Antibody variants against a Clostridium DUF4351 domain-containing protein

The target was a DUF4351 domain-containing protein from Clostridium: MFIRPRYKREGNKEGKSELLITQLIKRFNGLSDYYIENIENLPEESIDLIVTNIFDLEKIEDIKKYL

The starting antibody Fv, numbered sequentially along each chain, was: VH: EVKLVESGGGLVKPGGSLKLSCTASGINFGTSKFSWVRQIPEKRLEWVASINIFGGIYYPDSVKGRFTISRDNVRNILYLQMSSLRSEDTALYYCARGPSFLYWGQGTLVTVSS VL: DIVMTQAAFSNPVTLGTSASISCRSTKSLVNEHGHTRLYWYLQKPGQSPQLLIYQLSNLRSGVPDRFSSSGSGTDFTLRISRVEAEDVGVYYCAQGLDDTRTFGGGTKLEIK

This is the structural model for those sequences.
Amino acid sequence: MFIRPRYKREGNKEGKSELLITQLIKRFNGLSDYYIENIENLPEESIDLIVTNIFDLEKIEDIKKYL
Amino acid sequence: EVKLVESGGGLVKPGGSLKLSCTASGINFGTSKFSWVRQIPEKRLEWVASINIFGGIYYPDSVKGRFTISRDNVRNILYLQMSSLRSEDTALYYCARGPSFLYWGQGTLVTVSS
Amino acid sequence: DIVMTQAAFSNPVTLGTSASISCRSTKSLVNEHGHTRLYWYLQKPGQSPQLLIYQLSNLRSGVPDRFSSSGSGTDFTLRISRVEAEDVGVYYCAQGLDDTRTFGGGTKLEIK
Repeated sequence: MFIRPRYKREGNKEGKSELLITQLIKRFNGLSDYYIENIENLPEESIDLIVTNIFDLEKIEDIKKYL
Repeated sequence: EVKLVESGGGLVKPGGSLKLSCTASGINFGTSKFSWVRQIPEKRLEWVASINIFGGIYYPDSVKGRFTISRDNVRNILYLQMSSLRSEDTALYYCARGPSFLYWGQGTLVTVSS
Repeated sequence: DIVMTQAAFSNPVTLGTSASISCRSTKSLVNEHGHTRLYWYLQKPGQSPQLLIYQLSNLRSGVPDRFSSSGSGTDFTLRISRVEAEDVGVYYCAQGLDDTRTFGGGTKLEIK
């Protein structure tokens, strides 16, 4: 039996996606189900990338390139 | 880890009432969309209530006026108040989190029988 | 009211081959923004339903890419390449227009 390295944890990714969604709702005064559903399903690395570039987002549509 | 646990199911007579609860982990309970979905064993799934991130509430006609979804953001509990219960309401009741129903609990069984 | 229609059983498939599951809606699921509000869920024996596909063709994180979904505004197909034993269960399509959700009757995947 092999012990596999853990590249992401569902709890850690889930916590990050929930926090990002909350921040985007506050920043853009709302967030449609389209964006919520897409963000909920991003890998952790993509969530981290959006967070890293969050100050470059002028409008919610700017996150589409990460989706 | 996102975890949803339903409770409060049981046996109730037609015309009776029952209040279901769903406890949810996570830091963003109050800003999450939640839904209730029921399933008659070996039969279809039926959505019965949603509460969105702005507090908007939606029901199908089959339960409108009889069921009320609510949440307590201090205690992180989602509720379904069921009234005027009918035998057709007998089902396993799931709570689901997110607009795509990304997370589901294990369900709590409601039996409406004389 | 939107009705979602599925056959109760798929054509039985041999492990390692492809399966297709059809779903039809009585109304176009394309919303005013051009998004197709179609969803697929799998319920494995003894388990709660789980999301597979959202917004017509997008895989839930962690779902293998041997699953795919396509369709028009009213006719939809879930395709599973290289079917595995773990794929056994009932597949539900659902519409998500206007803050509602209506499920099809479910299609049981059968393996020869």

All structures and binding outcomes were predicted from modeled complexes rather than measured.

With the starting design as the template, heavy-chain I53->M + G98->P and light-chain Y39->F scored far below it. I53 had rested against target I25, and Y39 had hydrogen-bonded to target E37 through a hydroxyl that phenylalanine lacks. The model could not place the variant reliably, so that loss was only one possible cause.

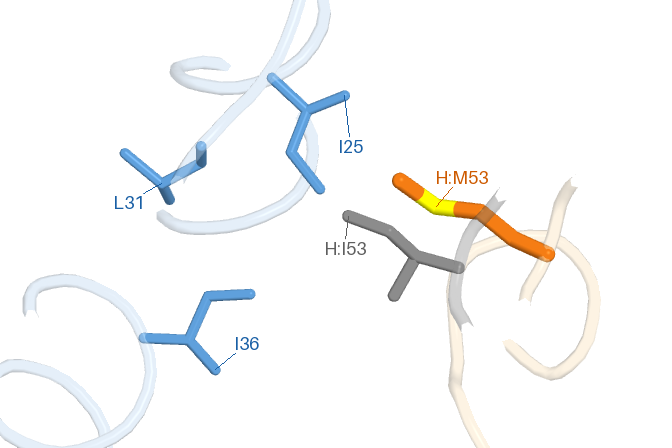
Heavy-chain I53->M is laid onto the template's pose near target I25, L31 and I36, with the old side chain gray, the new one orange and target residues blue. Each close-up shows one of several predicted models, with close polar atoms joined by dashes; the text counts only contacts that most of the models share.

Heavy-chain T31->S + P99->I + S100->P and light-chain Y54->R made binding much less likely, by the model. In CDR-H3, P99 had lain against target D33, I36 and E37, and S100 against E37, while light-chain Y54 covered E37, N38 and N41. Moving a proline may have reshaped the loop, although no dependable pose emerged.

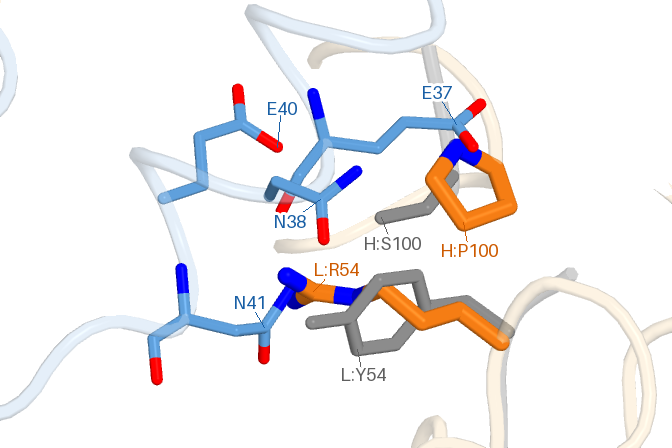
Light-chain Y54->R and heavy-chain S100->P are laid onto the template's pose near target E37, N38, E40 and N41.

Heavy-chain G98->Y + L102->M + Y103->F with light-chain R37->N came out behind in the prediction. R37, in CDR-L1, had formed a salt bridge with target E37, which neutral asparagine cannot do. L102 and Y103 had contacted target E40 and E14, and the new contacts were uncertain.

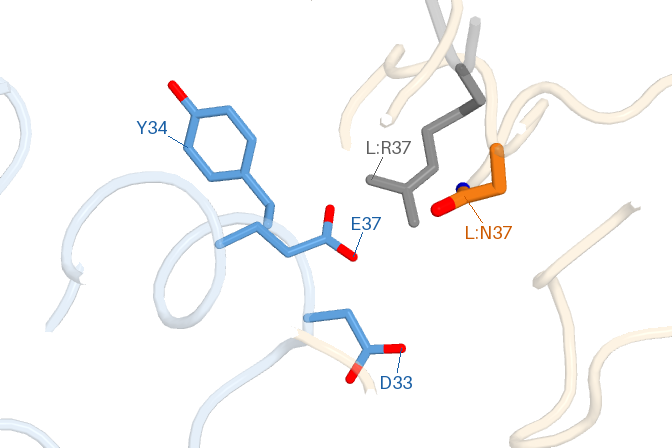
Light-chain R37->N is shown with target D33, Y34 and E37.

Heavy-chain F54->N + P99->N and light-chain R60->Y were predicted to be very harmful together. F54 had leaned on target G30, while R60 only grazed target N41. The variant had no settled pose, but polar asparagines may have been poor substitutes for nonpolar packing at 54 and 99.

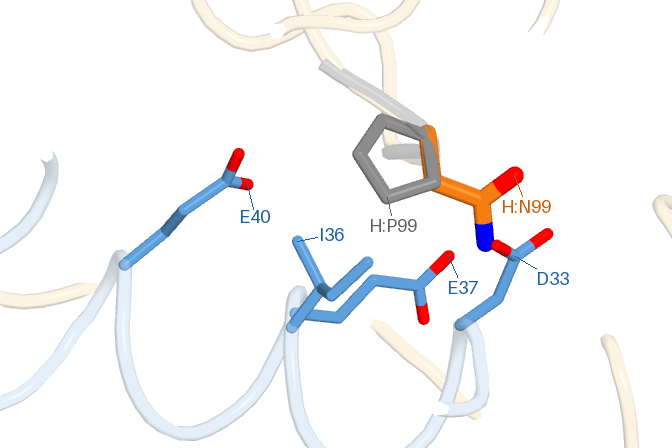
Heavy-chain P99->N is laid onto the template's pose near target D33, I36, E37 and E40.

Heavy-chain I27->A + L102->H with light-chain R37->Y scored well below the template. I27 had only brushed target E18, but the other edits removed the leucine against target E40 and the positive charge paired with target E37. What replaced those contacts could not be determined.

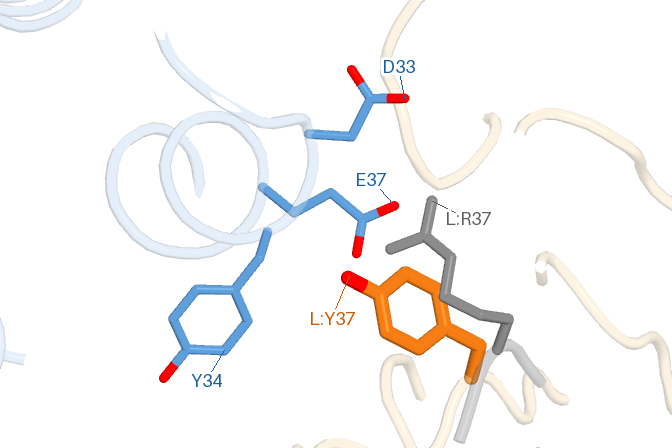
Light-chain R37->Y is shown with target D33, Y34 and E37.

Heavy-chain L102->K and light-chain R37->Y + Q55->M fell far behind in the prediction. Q55, in CDR-L2, had hydrogen-bonded to target E37 and the backbone of target Y34, bonds that methionine cannot reproduce. Losing these along with the salt bridge may explain why no convincing complex formed.

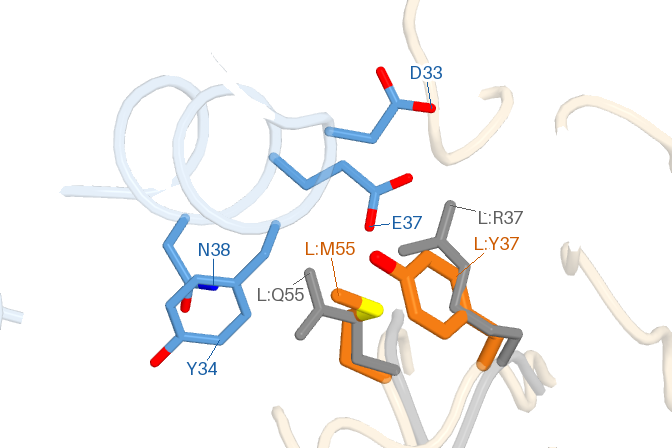
Light-chain Q55->M and R37->Y are shown with target D33, Y34, E37 and N38.

The variant carrying light-chain H35->N + R37->K + Y54->Q + D99->A was much less likely to bind, by the model. It kept a positive charge at 37 and removed an acid lying close to target D33, but gave up the rings against target Y34 and N41. Lost packing may have dominated, though the pose was too uncertain to tell.

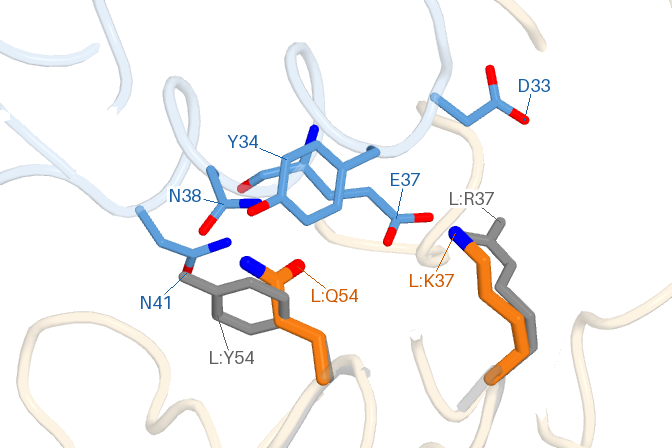
Light-chain Y54->Q and R37->K are laid onto the template's pose near target D33, Y34, E37, N38 and N41.

Heavy-chain F54->R + Y103->I with light-chain Y39->P also scored far below the template. The edits removed aromatic side chains from target G30, E14 and E37, respectively, and proline could have distorted the strand around light-chain 39. No trustworthy pose was obtained.

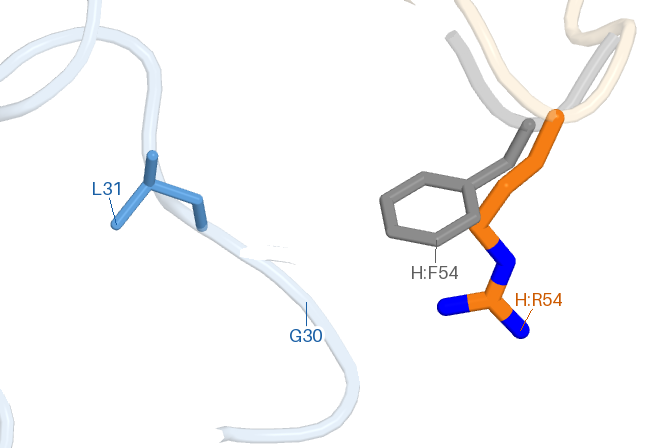
Heavy-chain F54->R is laid onto the template's pose near target G30 and L31.

Heavy-chain N28->F + L102->Q and light-chain R60->Y were predicted to be strongly harmful. N28, in CDR-H1, had contacted target E18 and hydrogen-bonded to target T22. A phenyl ring cannot make that bond, but without a reliable pose the cause remained open.

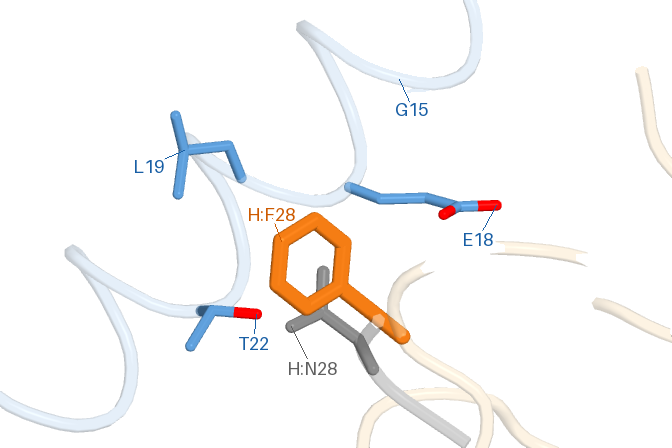
Heavy-chain N28->F is shown with target G15, E18, L19 and T22.

Heavy-chain T31->L + F54->Y + P99->V with light-chain H33->E came out far ahead in the prediction and became the template. T31 had scarcely reached target T22, whereas leucine packed against target E18. The new tyrosine, in CDR-H2, met target I25 and hydrogen-bonded to the backbone of target L31. Valine kept proline's contacts and added a backbone hydrogen bond to target E40, plausibly using the amide hydrogen that proline lacks. Light-chain E33 only skimmed target S32 and Y34. The gain, attributable to no single edit, came despite losing the salt bridge from heavy-chain K33 to target D33 and the packing of heavy-chain N28 and L102.

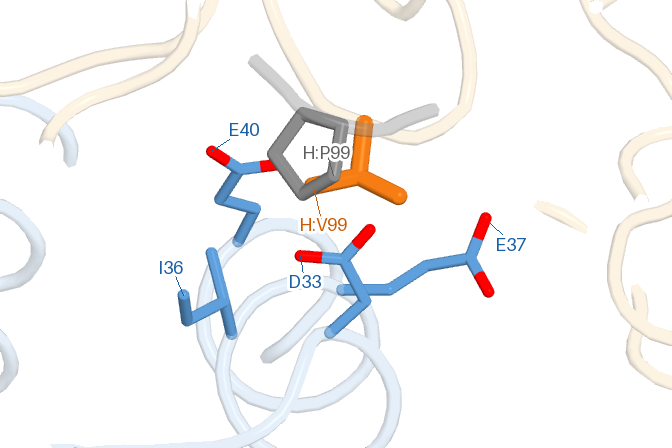
Heavy-chain P99->V is shown with target D33, I36, E37 and E40.

Heavy-chain L31->K and light-chain H35->W + R37->K + D99->R scored below this new template. The lysines preserved the packing on target E18 and the salt bridge to target E37, and tryptophan reached target K64 as well as Y34. R99 found no lasting partner. These contacts did not explain the decline.

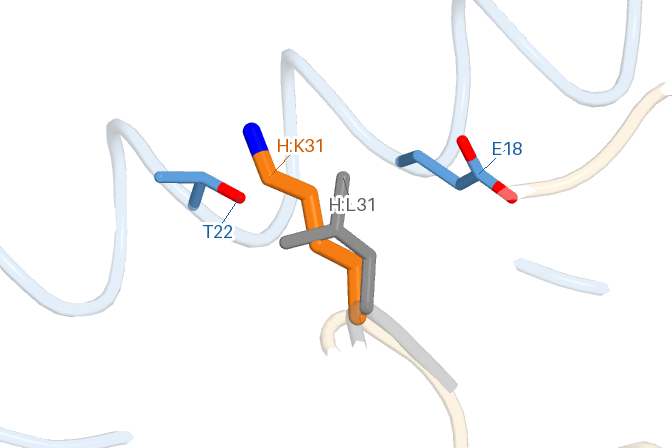
Heavy-chain L31->K is shown with target E18 and T22.

Heavy-chain N28->F + G98->K + S100->Q + L102->I left the antibody far less likely to bind, by the model. Yet K98 formed salt bridges with target E14 and E18, and Q100 added hydrogen bonds to target E40 and the E37 backbone. Positions 28 and 102 stayed marginal. Replacing a flexible glycine may have strained CDR-H3, a cost that contacts would not reveal.

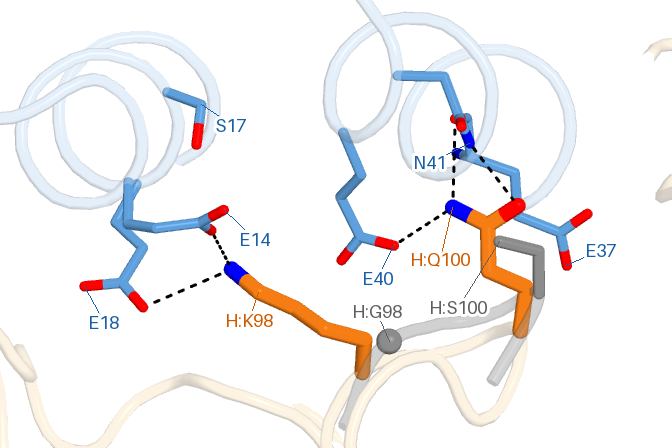
Heavy-chain S100->Q and G98->K are shown with target E14, S17, E18, E37, E40 and N41.

Heavy-chain G26->Q + N28->H with light-chain Q55->N + S61->A was predicted to be harmless but no improvement, and the template stood. The shorter N55 kept the hydrogen bond to target E37 while losing its packing there and on target Y34. H28 gained a backbone bond to target E18, perhaps in compensation, and the other edited sites remained peripheral.

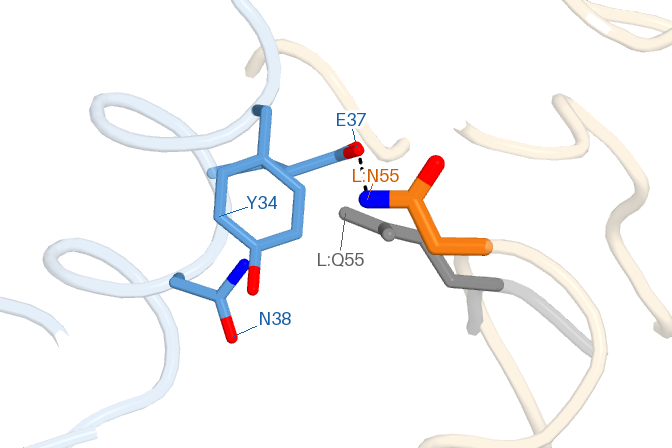
Light-chain Q55->N is shown with target Y34, E37 and N38.

Light-chain Y39->W + Y54->T + S61->F + D99->I scored far below the template. Both tyrosines had lain against target E37. Tryptophan may have been too bulky and threonine too short to replace them, but the model settled on no credible pose.

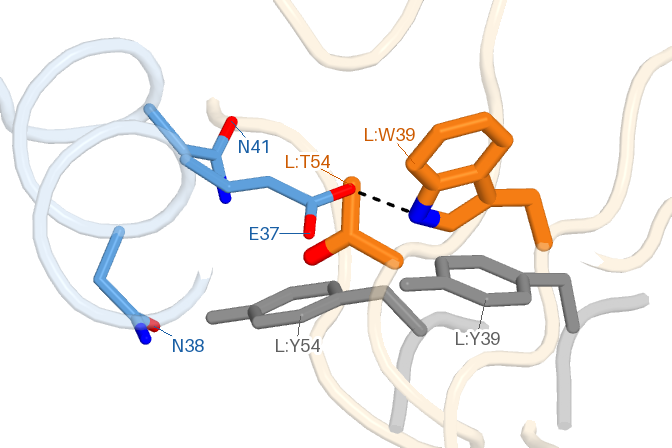
Light-chain Y54->T and Y39->W are shown with target E37, N38 and N41.

Heavy-chain N28->F + F29->V with light-chain D99->N came out ahead in the prediction and was carried forward as the template. Position 28 went from grazing target E18 to bonding it through the backbone, while 29 stayed out of contact. Neutral N99 probably eased repulsion from target D33. Heavy-chain I27 gained packing on E18 and S100 a hydrogen bond to target E37, while R97 lost its salt bridge to E18. N28->F had also appeared in losing variants, so its own contribution was unclear.

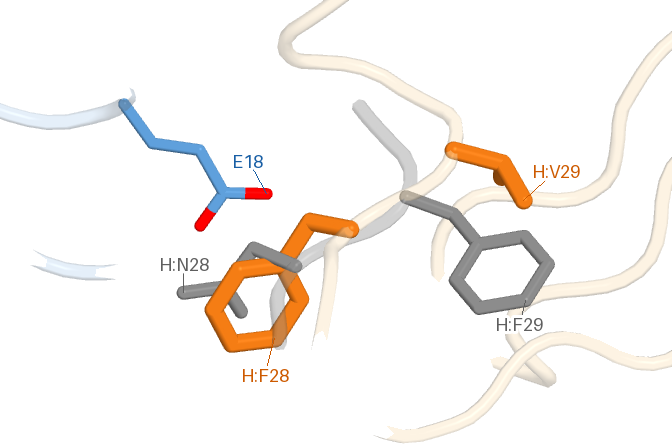
Heavy-chain N28->F and F29->V are shown with target E18.

Heavy-chain I27->V + G98->R and light-chain Y54->K were predicted to be very harmful. V27 and K54 retained their predecessors' contacts, and R98 formed salt bridges with target E14 and E40. However, heavy-chain S100 lost its hydrogen bonds to target E37 and N41, again suggesting that a side chain at 98 disturbed the loop.

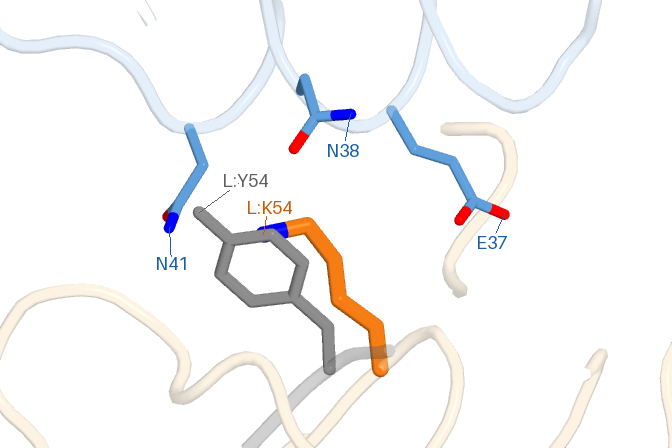
Light-chain Y54->K is shown with target E37, N38 and N41.

Heavy-chain G26->R + Y54->F + R97->G scored below the template. Phenylalanine still met target I25 but lost the bond to the target L31 backbone, consistent with a useful role for the hydroxyl. R26 barely reached the target and G97 made no steady contact. Heavy-chain Y103 also lost its packing on target E14, so the cause was not isolated.

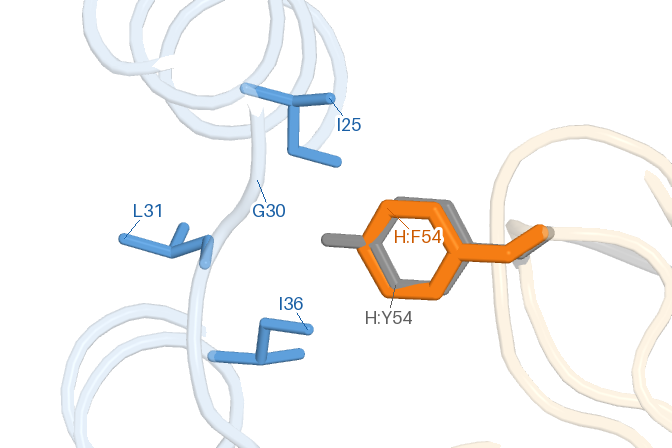
Heavy-chain Y54->F is shown with target I25, G30, L31 and I36.

The best design carried heavy-chain N28->F + F29->V + T31->L + F54->Y + P99->V and light-chain H33->E + D99->N. It had a confidently modeled interface and was predicted to be far more likely to bind than the start: VH: EVKLVESGGGLVKPGGSLKLSCTASGIFVGLSKFSWVRQIPEKRLEWVASINIYGGIYYPDSVKGRFTISRDNVRNILYLQMSSLRSEDTALYYCARGVSFLYWGQGTLVTVSS VL: DIVMTQAAFSNPVTLGTSASISCRSTKSLVNEEGHTRLYWYLQKPGQSPQLLIYQLSNLRSGVPDRFSSSGSGTDFTLRISRVEAEDVGVYYCAQGLDNTRTFGGGTKLEIK

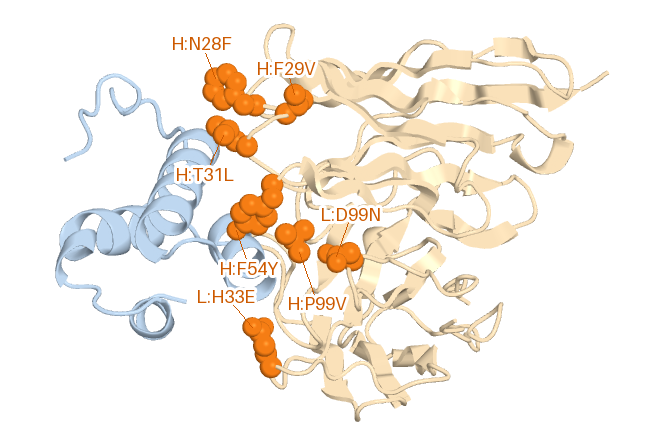
The final complex is shown with the target pale blue, the binder pale orange and side chains differing from the start as orange spheres.

Overall, the predictions favored a binder centered on target E37, with a positive charge at light-chain 37, tyrosines at light-chain 39 and 54, an amide at light-chain 55 and serine at heavy-chain 100. Beside these, they favored compact, nonpolar valine at heavy-chain 99, a ring at light-chain 35 against target Y34 and neutral asparagine at light-chain 99 near target D33. Heavy-chain I27, L31 and Y103 supplied packing around target E14 and E18, while heavy-chain I53 and Y54 covered target I25, the tyrosine also bonding to the target backbone.

Although edits were always tested in combination, the predictions argued against replacing heavy-chain G98 or either of those light-chain tyrosines, or neutralizing light-chain R37. They also disfavored adding lysine or arginine simply because the target surface was acidic, since such variants scored lower even when new salt bridges formed.